Interviewer: The target is a DinB-like domain-containing protein from Priestia: MEKGLINQFQFLRSGTIRLLETTSEEKADVIPEGFSNSIHWNLGHIAVIQERVLYGLGLRQKPELSEEFISHFDMGTDPKKDGWEKTAPSLEEVKKELTRQLEQFPQTFAGKFDDELVEPFKLGSVEMKTIGELFSFSLWHETLHDGVIKGLNYALKGQSK

The starting minibinder is: MSIADELIAELKRLAKEGTEEEIEKFAAVLKNALKENKGLTKEDFKRIKKAVREVQKTNSNFTFAYLAVLLVEFERFGKY

Designer: All structures and changes in binding here are computed predictions, unconfirmed by measurement.

Interviewer: What does p.Leu71Val do in the binder's fourth helix?

Designer: It scores far below the starting design, which remains the incumbent. Leu71 rests against target Arg52, Val53 and Leu57, and its backbone hydrogen-bonds to Arg52. With valine, the binder cannot be placed reliably. The shorter, beta-branched side chain may fall short of that patch and suit the helix less well.

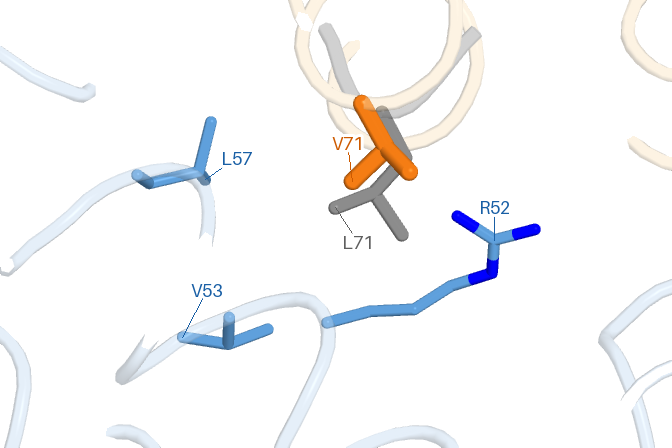
The p.Leu71Val swap, with the old side chain gray, the new one orange, and target Arg52, Val53 and Leu57 blue. Each close-up shows one of several predicted models, with close polar atoms joined by dashes; only those that persist from model to model count as bonds in the text.

Interviewer: And p.Tyr80Gln, at the binder's tail?

Designer: That is predicted to be advantageous, and the variant becomes the incumbent. Tyrosine lies against target Gln61 and Lys62, whereas glutamine finds no lasting partner. Binder Phe74 picks up contact with Gln61, but the contacts don't clearly explain the gain.

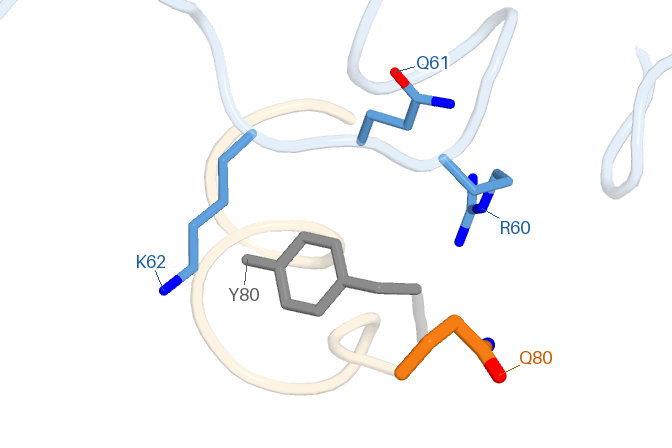
The p.Tyr80Gln swap near target Arg60, Gln61 and Lys62.

Interviewer: How does p.Phe64Asn fare in the fourth helix?

Designer: It scores below the incumbent and is dropped. The ring nestles among target Met75, Trp140, His141 and Leu144, while asparagine only grazes Met75. A small polar group probably leaves this largely hydrophobic surface uncovered, and a new contact between binder Ala28 and target Gly76 doesn't compensate.

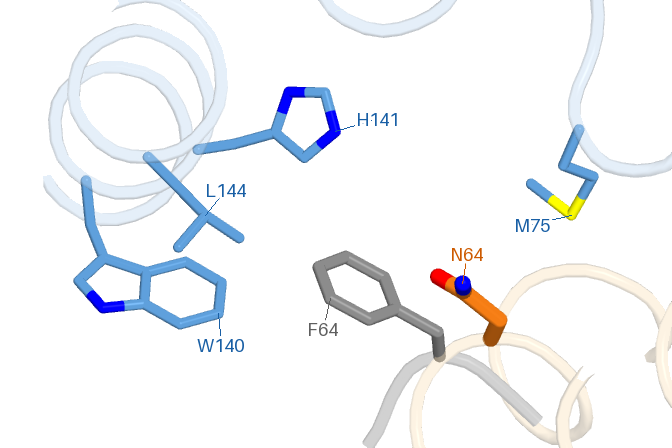
The p.Phe64Asn swap with target Met75, Trp140, His141 and Leu144.

Interviewer: What about p.Phe74Glu, further along that helix?

Designer: It is predicted to be tolerated, without displacing the incumbent. Phenylalanine touches target Gly56, Arg60 and Gln61. Glutamate keeps the Gly56 contact and forms a salt bridge with Arg60, so charge pairing may replace the lost packing.

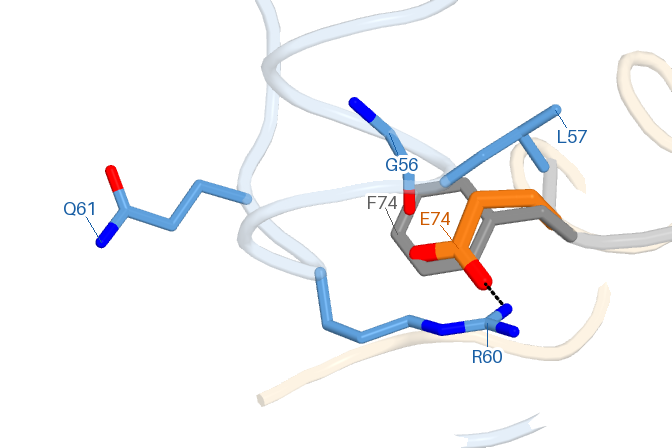
The p.Phe74Glu swap beside target Gly56, Leu57, Arg60 and Gln61.

Interviewer: And p.Phe74Val at the same site?

Designer: In this incumbent it is predicted to be severely damaging, so Phe74 stays. No dependable bound arrangement emerges. Valine offers neither the ring's reach nor glutamate's charge, and the design at this stage may need one or the other near target Arg60.

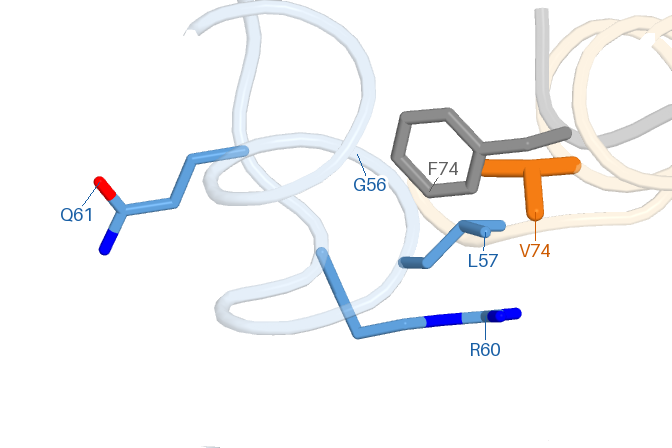
The p.Phe74Val swap beside target Gly56, Leu57, Arg60 and Gln61.

Interviewer: What comes of p.Tyr66Val, also in the fourth helix?

Designer: The variant scores far below the incumbent and is discarded. Tyr66 lies against target Phe121 and Lys122, and with valine the binder's placement becomes uncertain. A broad ring plausibly covers the target's phenylalanine and lysine stem as valine cannot.

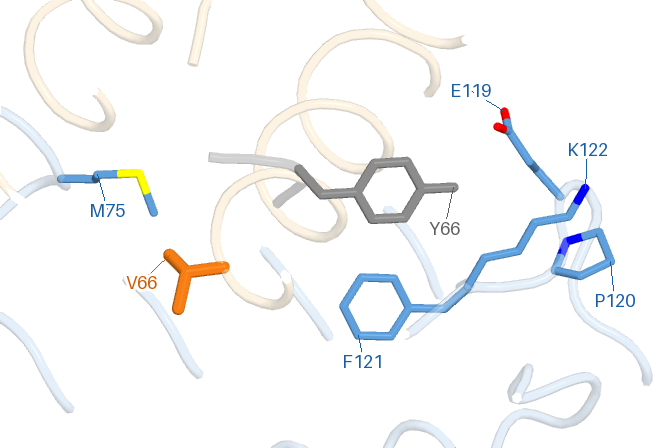
The p.Tyr66Val variant laid onto the earlier pose, with target Met75, Glu119, Pro120, Phe121 and Lys122.

Interviewer: How about p.Lys79Tyr, in the binder's closing loop?

Designer: That is predicted to be damaging and isn't kept. Lysine has no stable contact, while tyrosine reaches target Lys62. The added contact leaves the decline unexplained.

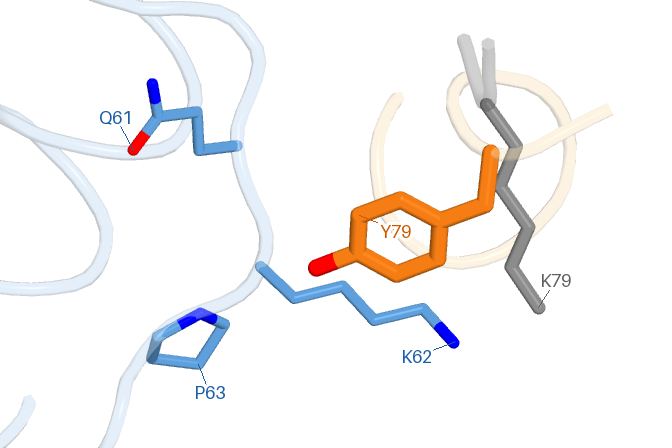
The p.Lys79Tyr swap near target Gln61, Lys62 and Pro63.

Interviewer: And p.Lys79Leu?

Designer: It scores level with the incumbent, so Lys79 remains. Leucine also reaches target Lys62, and binder Arg53 gains a hydrogen bond to the backbone of target Gly124. Together, the two variants suggest that touching Lys62 from here is worth little.

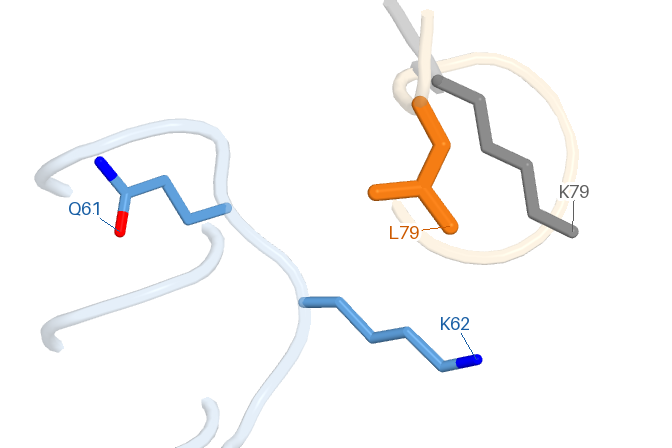
The p.Lys79Leu swap near target Gln61 and Lys62.

Interviewer: What happens with p.Leu70Arg, in the fourth helix?

Designer: It scores far above the incumbent and takes its place. Leucine contacts target Leu57 and Phe121. Arginine keeps both, adds a salt bridge to target Glu119, and hydrogen-bonds to the backbones of Glu119 and Pro120. Binder Tyr66 also gains a hydrogen bond to the backbone of target Lys122.

Arginine's long stem seems to do leucine's job while its charged tip secures the target loop. That apparently outweighs sitting near the positive target Arg60 and losing the contact between binder Leu67 and target Val53.

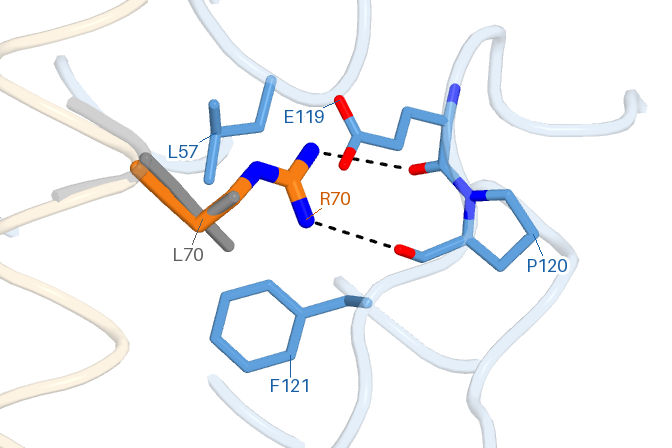
The p.Leu70Arg swap among target Leu57, Glu119, Pro120 and Phe121.

Interviewer: What about p.Lys31His, in the second helix?

Designer: This swap is predicted to be advantageous and is carried forward. Lysine forms a salt bridge with target Asp74, touches target Met75 and hydrogen-bonds to its backbone. Histidine keeps both Met75 interactions but trades the bridge for a hydrogen bond to target Arg52. Elsewhere, binder Lys35 approaches the like-charged Arg52, and binder Gln80 meets target Lys62. Shedding the positive charge at position 31 may help, though the cause is uncertain.

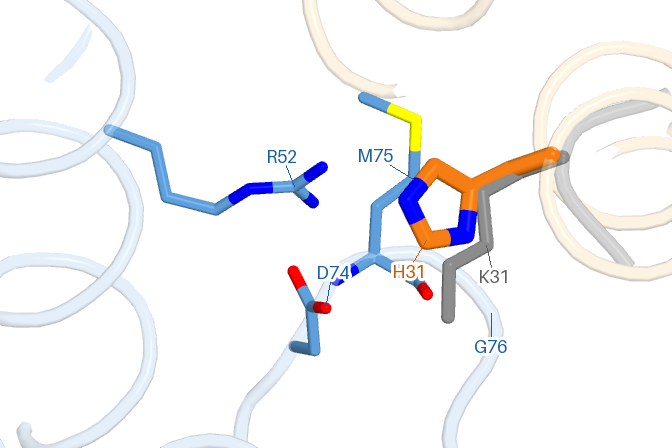
The p.Lys31His swap with target Arg52, Asp74, Met75 and Gly76.

Interviewer: And p.Lys57Ala, in the third helix?

Designer: It is predicted to be tolerated, and the incumbent stands. Lysine only brushes target Gly124, and alanine brushes Gly124 and Ser125, while binder Gln56 loses its Gly124 contact. The position looks peripheral.

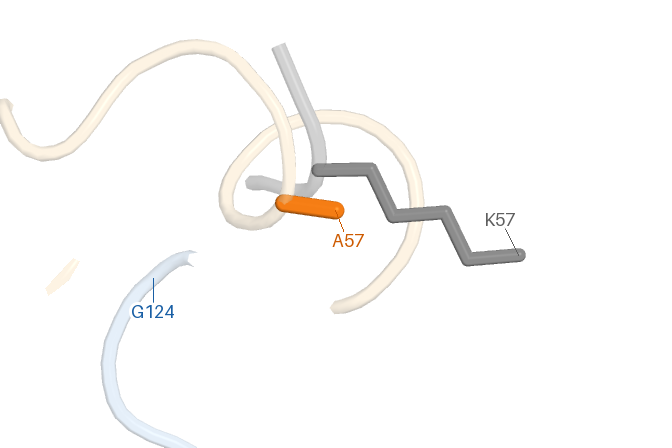
The p.Lys57Ala swap beside target Gly124.

Interviewer: How does p.Phe74Val fare on the present incumbent?

Designer: This time it scores about even, though it isn't adopted. Valine keeps the ring's contacts with target Gly56 and Arg60, and touches Leu57 instead of Gln61. The binder now carries Arg70 and His31, which may anchor it enough to rely less on position 74. Their separate shares in that tolerance are unknown.

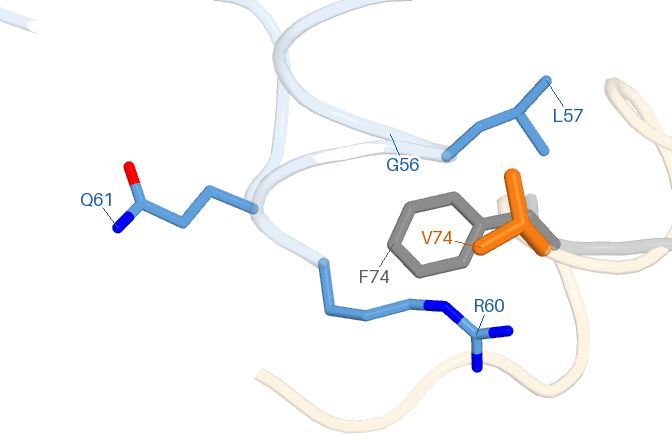
The p.Phe74Val swap with target Gly56, Leu57, Arg60 and Gln61.

Interviewer: What does p.His31Ser do?

Designer: It is predicted to be neutral, so His31 stays. Serine loses the hydrogen bond to target Arg52 but keeps both interactions with target Met75, whose backbone also gains a bond from binder Lys35. Histidine's bond to Arg52 therefore seems dispensable.

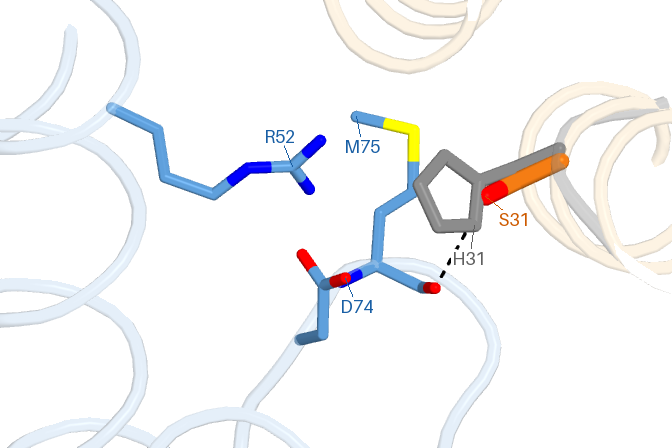
The p.His31Ser swap near target Arg52, Asp74 and Met75.

Interviewer: And p.Gln80Ala, back at the tail?

Designer: The variant scores on a par with the incumbent, which is retained. Alanine gives up glutamine's contact with target Lys62, and binder Thr63 parts from target Phe137. Neither contact appears essential.

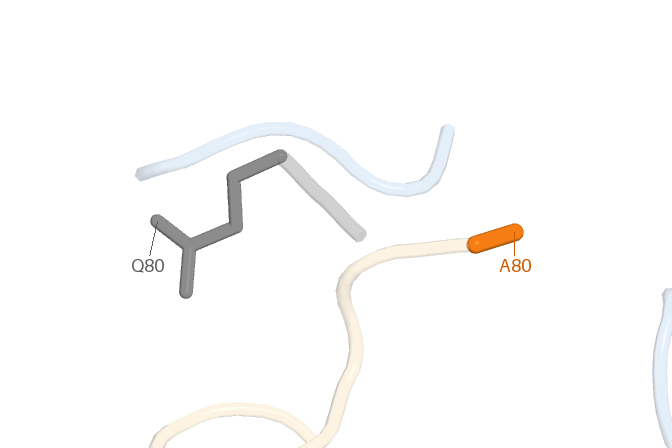
The p.Gln80Ala swap, with the old binder laid onto the new pose and no target residue close enough to draw.

Interviewer: What about p.Tyr66Trp?

Designer: Tryptophan is predicted to be tolerated, but isn't taken forward. It preserves the contact with target Phe121 and the hydrogen bond to the backbone of target Lys122, while losing the packing against Lys122. Binder Gln56 also leaves target Gly124, and binder Leu71 loses its bond to target Arg52. Set beside the earlier valine, this suggests that a large aromatic face is what counts.

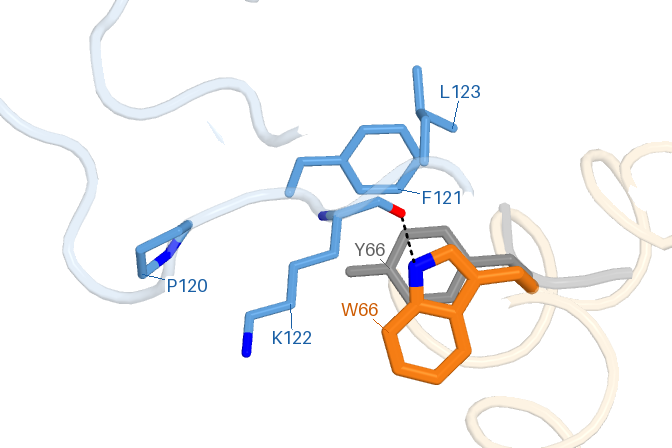
The p.Tyr66Trp swap with target Pro120, Phe121, Lys122 and Leu123.

Interviewer: And p.Gln80Tyr, restoring the original residue?

Designer: It scores much like the incumbent, so Gln80 remains. Tyrosine touches target Gln61 as well as Lys62, binder Phe74 shifts from target Gln61 to Leu57, and the backbone of binder Lys79 bonds to target Arg60. Glutamine's earlier advantage seems to depend on the rest of the design.

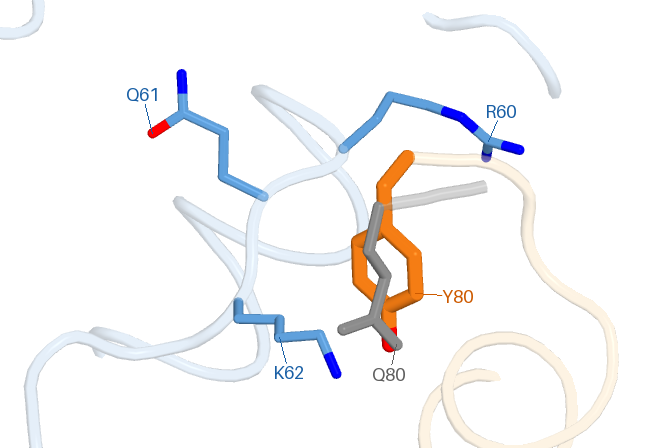
The p.Gln80Tyr swap near target Arg60, Gln61 and Lys62.

Interviewer: Which design comes out best overall?

Designer: The one carrying p.Lys31His + p.Leu70Arg + p.Tyr80Gln, which scores far above the start and has a confidently predicted interface. Its sequence is: MSIADELIAELKRLAKEGTEEEIEKFAAVLHNALKENKGLTKEDFKRIKKAVREVQKTNSNFTFAYLAVRLVEFERFGKQ

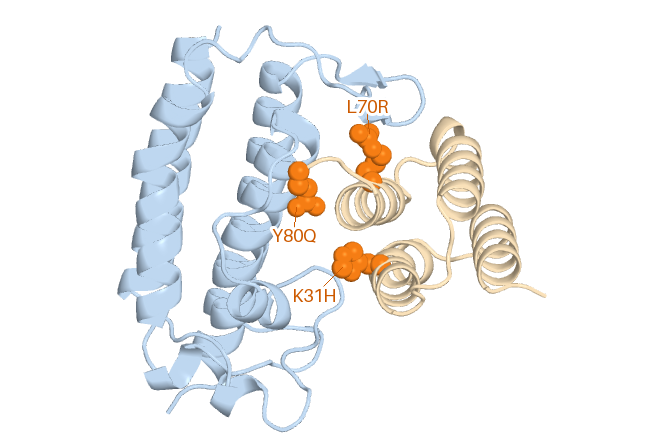
The whole final complex, with the target pale blue, the binder pale orange, and side chains that differ from the start as orange spheres.

Interviewer: So what does this target want from a binder?

Designer: The predictions favor an interface carried by the binder's fourth helix. That means a large hydrophobic residue at 64 against target Trp140, His141 and Leu144, an aromatic at 66 against target Phe121, and leucine at 71 against target Val53 and Leu57. At 70 they favor arginine, which combines nonpolar packing with bonds to target Glu119 and Pro120.

In the second helix, histidine or serine at 31 suits the backbone of target Met75. Phenylalanine is a dependable choice at 74, where glutamate can also pair with target Arg60. Binder positions 57 and 80 look permissive in the final design.

The predictions argue against valine at 66 or 71, asparagine at 64 and tyrosine at 79. Valine at 74 appears acceptable only once the rest of the interface is better anchored.